Nanobody variants against a RovC-like domain

The target is the T6SS transcription factor RovC-like DNA binding domain-containing protein from Alphaproteobacteria.

Target sequence: MRTSAELDPDVADEAPTGDAITAYDEQHFVTYLRLLDAKAENADWKEVARIVLHRDPVAEELRSYRCWQSHLERAQWLSREGYKRLLEQAAANNA

Starting nanobody, numbered sequentially along its chain: EVQLLESGGGEVQPGGSLRLSCAASGFTVSDYLMSWYRQAPGKQREWVSVIQVDGITYFAESVKGRFTISRDNAKNTLYLQMSSLRAEDTAVYYCTSFKVKSFFDPRLLFYWGQGTLVTVKP

Co-folded model of the target and the binder:
Amino acid sequence: MRTSAELDPDVADEAPTGDAITAYDEQHFVTYLRLLDAKAENADWKEVARIVLHRDPVAEELRSYRCWQSHLERAQWLSREGYKRLLEQAAANNA
Amino acid sequence: EVQLLESGGGEVQPGGSLRLSCAASGFTVSDYLMSWYRQAPGKQREWVSVIQVDGITYFAESVKGRFTISRDNAKNTLYLQMSSLRAEDTAVYYCTSFKVKSFFDPRLLFYWGQGTLVTVKP
């Protein structure tokens, strides 16, 4: 079982772009799932940025918003692909 | 206690059909991302299909159009309907369930069954 520190990593200011899954994406799979869970619950983006992305939206609102928006868009892109690549890699990691 | 118990595997002729079942206990299947994986002898385990919490389904390219995935919430059971089976579909098939606890608690709830063998005769 992975530790909670591995499940709650620090994040970059902006998520990767492009149509290939990166090493950053693999390290942030749980981050993306948390963002999608928060979106489904209609959680306040400022609360999500603080809790999931380790940003301070009061002190740095623009930086926090861009961080949240880019990572949510990345999570949604991965979701529309059916998490296919992530699910395939989960199989390999357990092999 | 959480359990996933697969059944429905067996021997089948090429072009035949099987339906795999995965009975779940200790959690509600509609709350989890439910998947099928398979592992052929000497090969890496590979993902086959997923049904997301919202009911949207996806498939590996190798099985698209031949397999369907569904769940029966009243029976708390996941299904994989396989048709047009081929020799390369021979594998142990695993049922899995997966969920992040919540956005404020990143623990993963992640379970595997013991598998059911599907053999497609050459």
């Amino acid at each position: 079982m992975r530790t909670s520190a591995e499940l709650d990593p620090d994040v970059a200011d902006e998520a990767p772009t492009g149509d290939a899954i990166t090493a950053y994406d693999e390290q942030h799979f749980v981050t993306y799932l948390r963002l999608l869970d928060a979106k489904a619950e209609n959680a306040d983006w400022k609360e999500v940025a603080r809790i999931v992305l380790h940003r301070d939206p009061v002190a740095e609102e623009l930086r926090s918003y861009r961080c949240w928006q880019s990572h949510l868009e990345r999570a949604q892109w991965l979701s529309r692909e059916g998490y296919k690549r992530l699910l395939e890699q989960a199989a390999a990691n357990n092999a | 206690e959480v359990q996933l118990l697969e059944s429905g595997g067996g021997e089948v002729q090429p072009g035949g059909s099987l339906r795999l079942s995965c009975a779940a206990s200790g959690f509600t299947v509609s709350d989890y991302l439910m998947s099928w994986y398979r592992q052929a002898p000497g090969k890496q385990r590979e993902w086959v299909s997923v049904i997301q919490v919202d009911g949207i389904t996806y498939f590996a390219e190798s099985v698209k159009g031949r397999f369907t995935i569904s769940r029966d919430n009243a029976k708390n059971t996941l299904y994989l309907q396989m048709s047009s089976l081929r020799a390369e579909d021979t594998a142990v098939y695993y049922c899995t369930s997966f969920k992040v606890k919540s956005f404020f608690d990143p623990r993963l709830l992640f379970y595997w069954g013991q598998g059911t063998l599907v053999t497609v005769k050459p």

All structures and binding outcomes here are computed predictions, not measurements.

Problem: Binder S35 grazes target L87, while F103 in CDR3 lies against target R34, A38, E41, A43, I51 and V52, its backbone hydrogen bonding to R34 and D37. What do S35G and F103V do together?

Solution: The modelled interface deteriorates sharply, leaving no reliable pose. Valine may be too small for this pocket, but the glycine could also contribute.

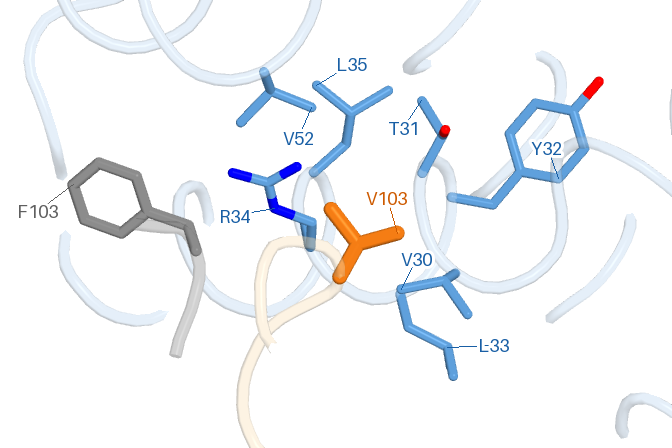
F103V laid onto the earlier pose near target L33, R34 and V52, with the old side chain gray, the new one orange and target residues blue. The close-ups each come from a single predicted structure, whose polar contacts are dashed; the discussion ignores those that don't recur across predictions.

Problem: What if the same phenylalanine grows, through F103W alone?

Solution: The modelled interface improves, and this variant becomes the parent sequence for further mutations. Tryptophan keeps the backbone bond to target R34 and reaches target E47 and V48, probably filling the pocket more completely.

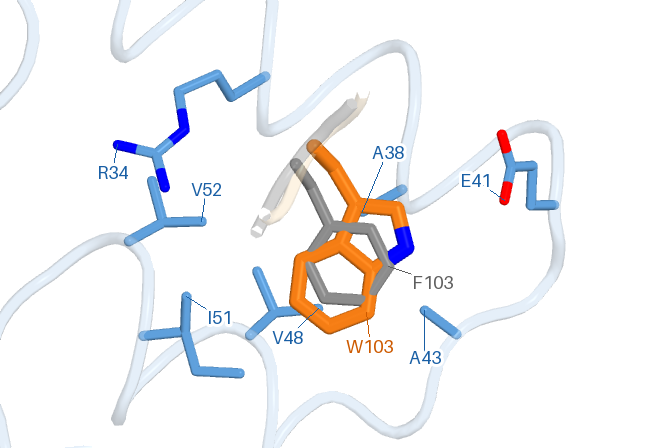
F103W among target R34, A38, V48, I51 and V52.

Problem: Binder W103 touches nonpolar target residues including V48, I51 and V52. How does W103L fare?

Solution: A large deterioration follows, with no dependable placement of the binder. Hydrophobicity alone appears insufficient here.

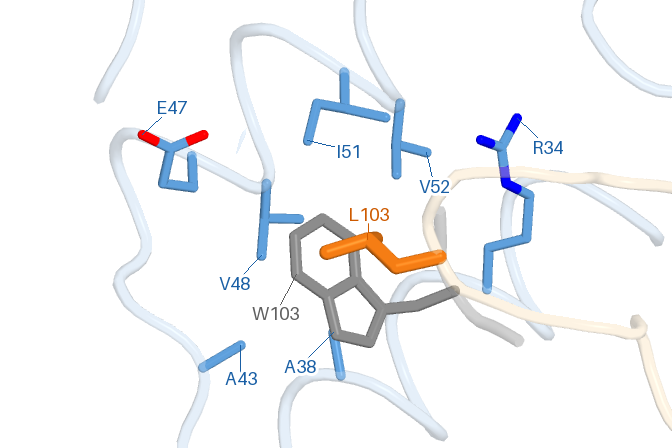
W103L beside target R34, V48, I51 and V52.

Problem: In CDR3, F98 rests on target L33, L87 and A90. What follows from F98L?

Solution: The modelled interface holds about level, and F98 stays. Leucine contacts target F29 instead, and binder K99 gains a salt bridge to target D37, possibly offsetting lost packing.

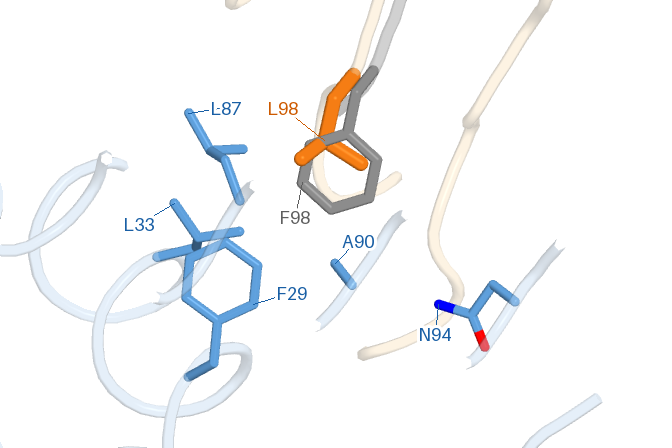
F98L with target F29, L33, L87 and A90.

Problem: Binder R107 only brushes target L7. Does R107K matter?

Solution: Little changes, so arginine remains. Lysine finds no lasting contact, consistent with a peripheral position where either positive side chain serves.

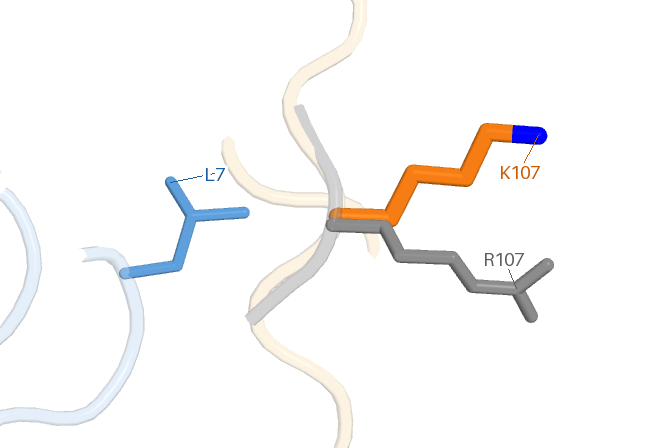
R107K near target L7.

Problem: What does F98M do where the binder's ring meets target L33, L87 and A90?

Solution: The modelled interface deteriorates. Methionine shifts to target F29 as leucine does, but the accompanying salt bridge is absent, which may leave the lost packing uncompensated.

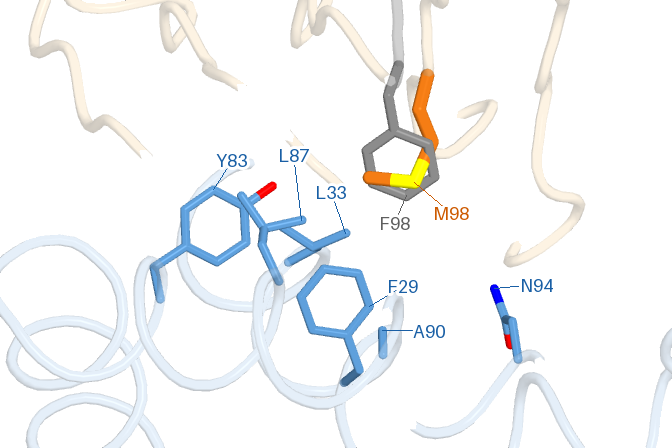
F98M among target F29, L33, L87 and A90.

Problem: In CDR2, V50 sits against target L87. What happens with V50K?

Solution: The outcome is essentially unchanged, and valine is kept. Lysine skims target K84, while binder Q52 and Y58 lose hydrogen bonds to the target backbone. The contacts do not explain this tolerance.

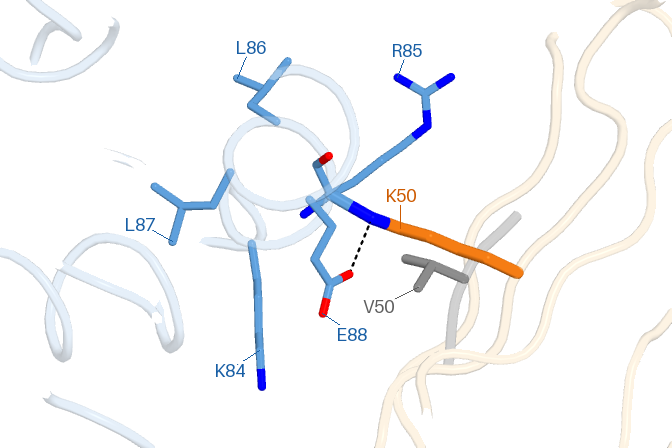
V50K beside target K84, L87 and E88.

Problem: Binder W103 spans the pocket between target R34 and V52. What is the effect of W103S?

Solution: The modelled interface deteriorates greatly, and no credible pose emerges. Small, polar serine presumably leaves the pocket empty.

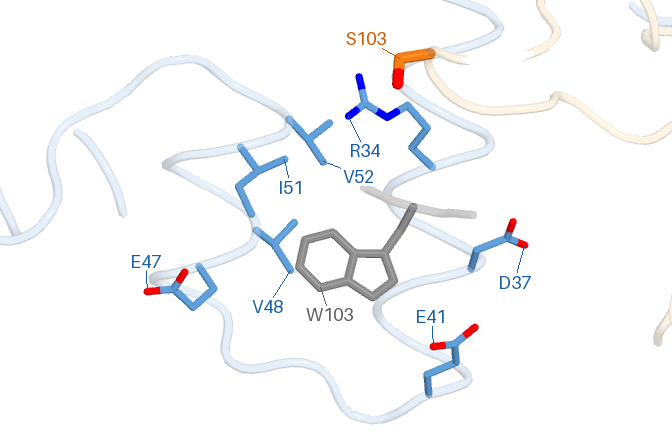
W103S laid onto the earlier pose, with target R34, V48, I51 and V52.

Problem: Y58 in CDR2 hydrogen bonds to the backbone of target R80. How does Y58H compare?

Solution: It improves the modelled interface and joins the parent sequence. Histidine bonds to the backbone of both target R80 and G82 and nestles against E81 and G82. Its compact ring, with two nitrogens, may suit this stretch of backbone better.

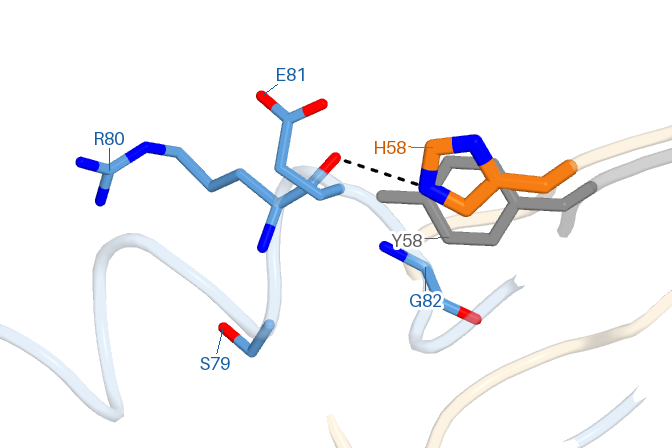
Y58H alongside target S79, R80, E81 and G82.

Problem: Besides nonpolar residues, binder W103 now touches target R34, D37 and E47. What does W103K bring?

Solution: The deterioration is severe, with no trustworthy pose. Even with acidic neighbours, a flexible charged chain apparently cannot replace a broad ring.

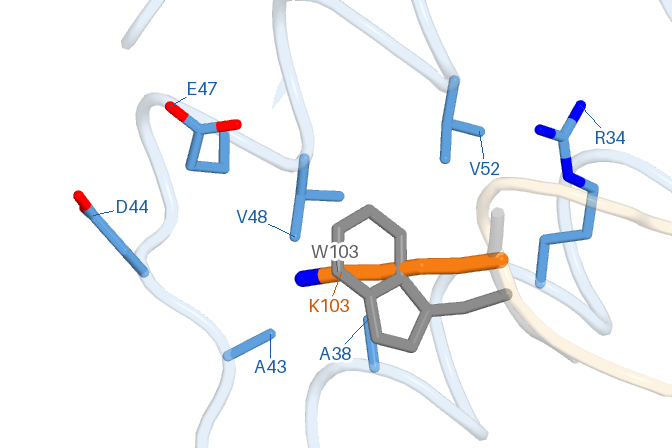
W103K laid onto the earlier pose near target R34, E47, V48 and V52.

Problem: K99 in CDR3 has no persistent target contact. What comes of K99E?

Solution: The modelled interface deteriorates drastically, and the binder cannot be placed with confidence. Direct contacts offer no explanation, though repulsion from target D37 or an altered loop shape is possible.

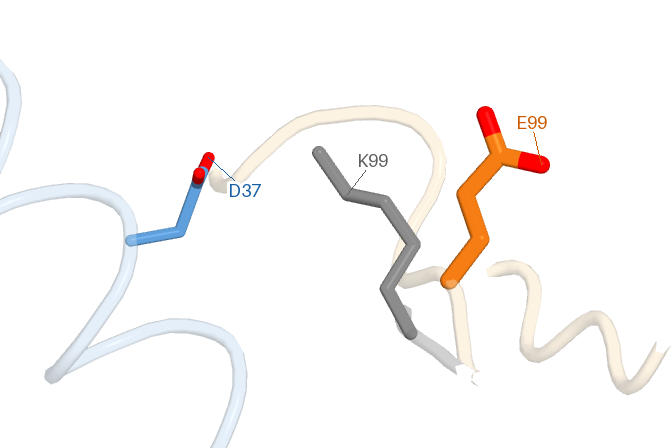
K99E near target D37.

Problem: Binder L33 in CDR1 leans on target Y83, and F104 in CDR3 grazes target R34 and I51. What do L33Y and F104R do together?

Solution: The modelled interface improves, and both enter the parent sequence. Y33 meets target L33, while R104 forms a salt bridge with target E47 and lies along I51. Binder E61 also pairs with target K84. Better charge matching plausibly helps, but neither mutation can be credited alone.

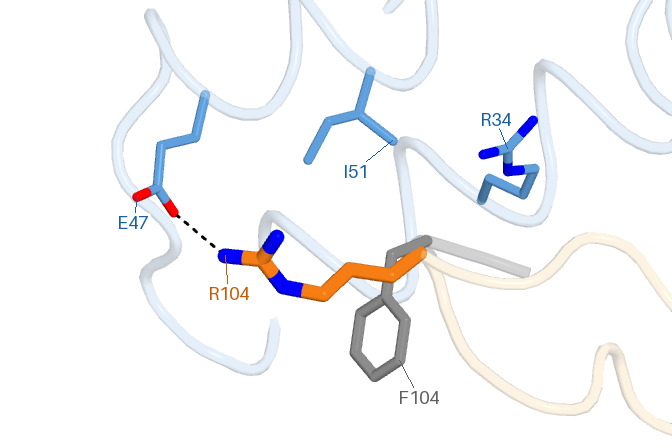
F104R with target R34, E47 and I51.

Problem: Binder Q52 hydrogen bonds to the backbone and side chain of target S79, and binder F59 brushes target K84. How do Q52N and F59Y fare?

Solution: With this pair the modelled interface deteriorates. N52 touches target Y83 and keeps only the side-chain bond to S79, Y59 makes no stable contact, and the salt bridge to target K84 disappears. Asparagine's shorter reach may matter, although the two effects are not separated.

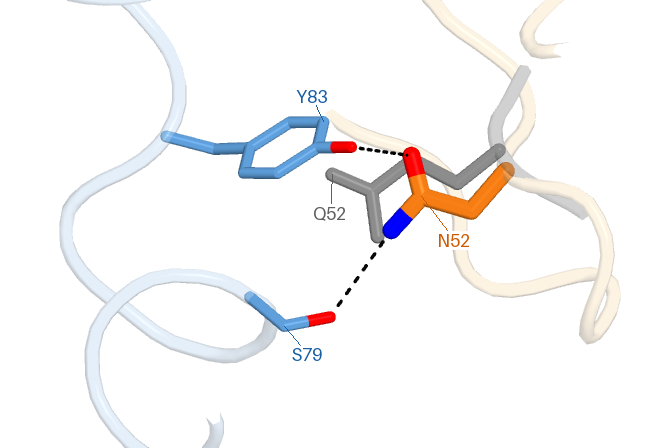
Q52N beside target S79 and Y83.

Problem: Binder Y33 contacts target L33, and P106 in CDR3 rests on target L7 and R34. What results from Y33L with P106R?

Solution: The modelled interface deteriorates markedly. The leucine meets target Y83 and L87, and R106 gains a salt bridge to target D8 but leaves L7. Losing proline's rigidity, tyrosine's packing or both may outweigh the new charge pair.

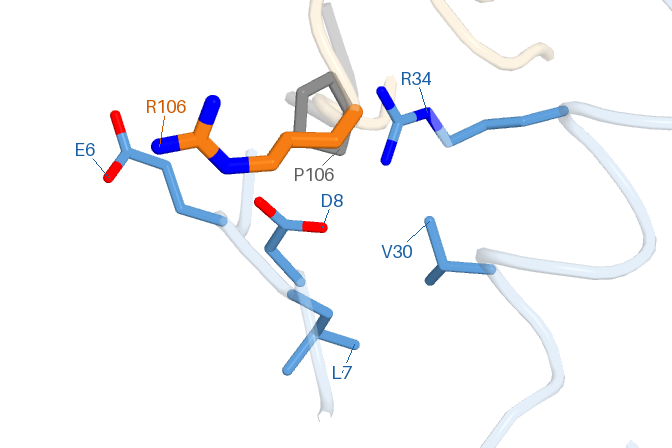
P106R among target L7, D8 and R34.

Problem: I56 in CDR2 lightly touches target S79 and R80. What does I56D do?

Solution: Here the modelled interface deteriorates. Aspartate finds no steady partner, even in target R80, and the salt bridge to target K84 is lost. An unpaired charge at the rim may be costly.

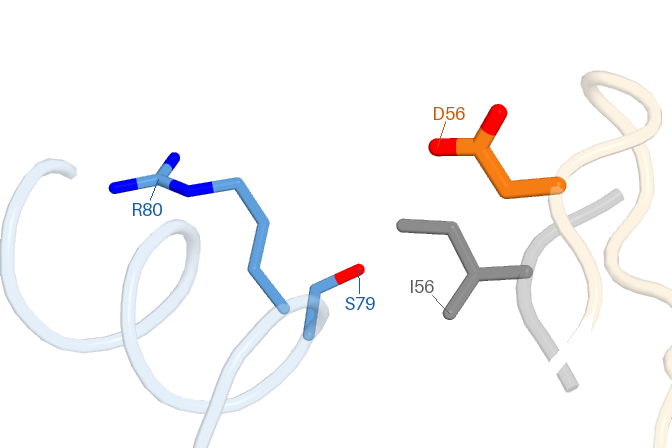
I56D near target S79 and R80.

Problem: V100 in CDR3 fits against target V30 and L33. What happens with V100W?

Solution: The result is a steep deterioration. Tryptophan adds contacts with target R34 and D37, including a hydrogen bond to D37, but binder Y33 loses target L33 and binder Q52 loses target S79. The bulk probably displaces neighbouring loops.

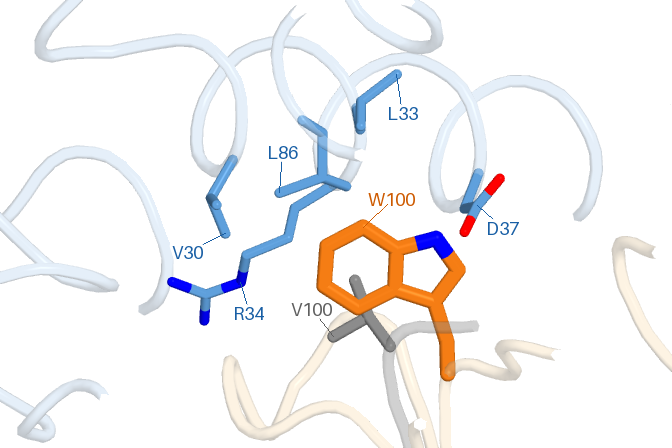
V100W with target V30, L33, R34 and D37.

Problem: In the present parent sequence, F98 touches target F29 and L33. How does F98L fare in this setting?

Solution: This time the modelled interface deteriorates. Leucine holds only target F29, no new salt bridge appears, and the one to target K84 is lost. Tolerance of a mutation evidently depends on the surrounding sequence.

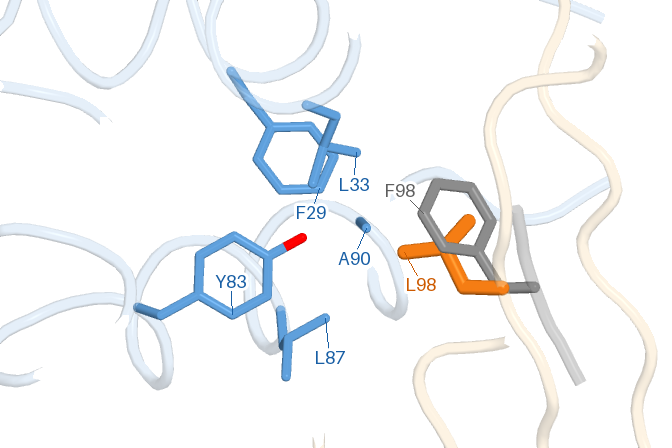
F98L beside target F29, L33 and Y83.

Problem: V53 in CDR2 makes no sustained target contact. What follows from V53K?

Solution: The modelled interface improves, and the mutation is kept. Lysine forms a salt bridge with target D37. This seems to outweigh two lost hydrogen bonds to the target backbone and the approach of binder K64 to the similarly charged target K84.

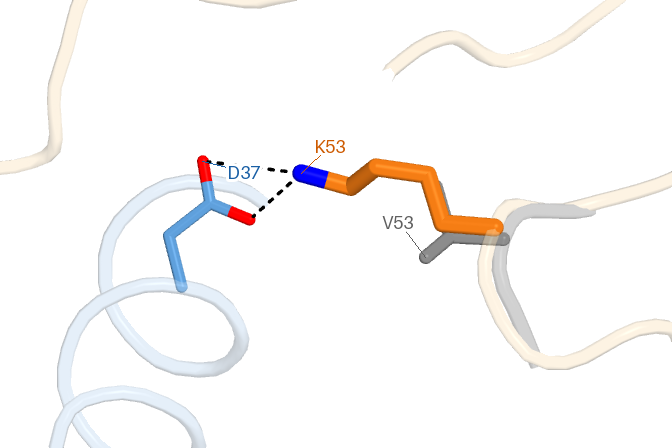
V53K near target D37.

The best design carries L33Y, V53K, Y58H, F103W and F104R, and its modelled interface is confidently predicted and greatly improved over the start.

Final sequence: EVQLLESGGGEVQPGGSLRLSCAASGFTVSDYYMSWYRQAPGKQREWVSVIQKDGITHFAESVKGRFTISRDNAKNTLYLQMSSLRAEDTAVYYCTSFKVKSWRDPRLLFYWGQGTLVTVKP

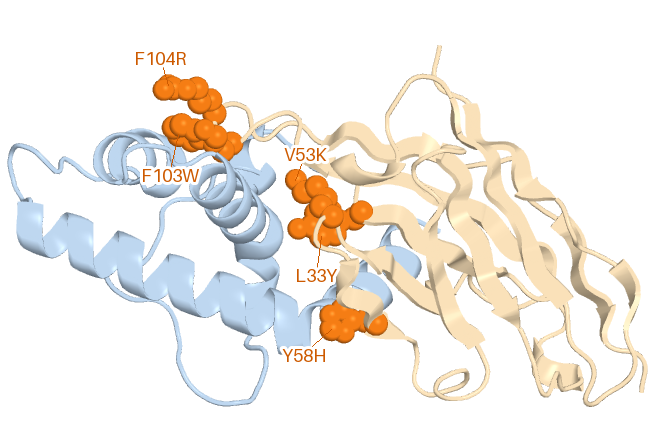
The final complex, with the target pale blue, the binder pale orange and side chains that differ from the start as orange spheres.

The predictions favor a large aromatic residue at binder position 103, best of all tryptophan, in the pocket lined by target R34, A38, V48, I51 and V52. Around it, binder F98, a compact V100, P106 and L108 cover the nonpolar surface of target L7, F29, V30 and L33. Binder Y37, W47 and V50 cover the target helix bearing L87 and A91.

They also favor polar side chains that reach a partner: binder Q52 and H58 at target S79, and binder K53, R104 and E61 opposite target D37, E47 and K84, respectively. Binder Y33 and R104 are supported as a pair.

In the binder, the predictions argue against small or non-aromatic residues at 103, tryptophan at 100, acidic residues at 56 or 99, and giving up the ring at 98. Added local contacts appear to help only when the rest of the interface largely stays in place.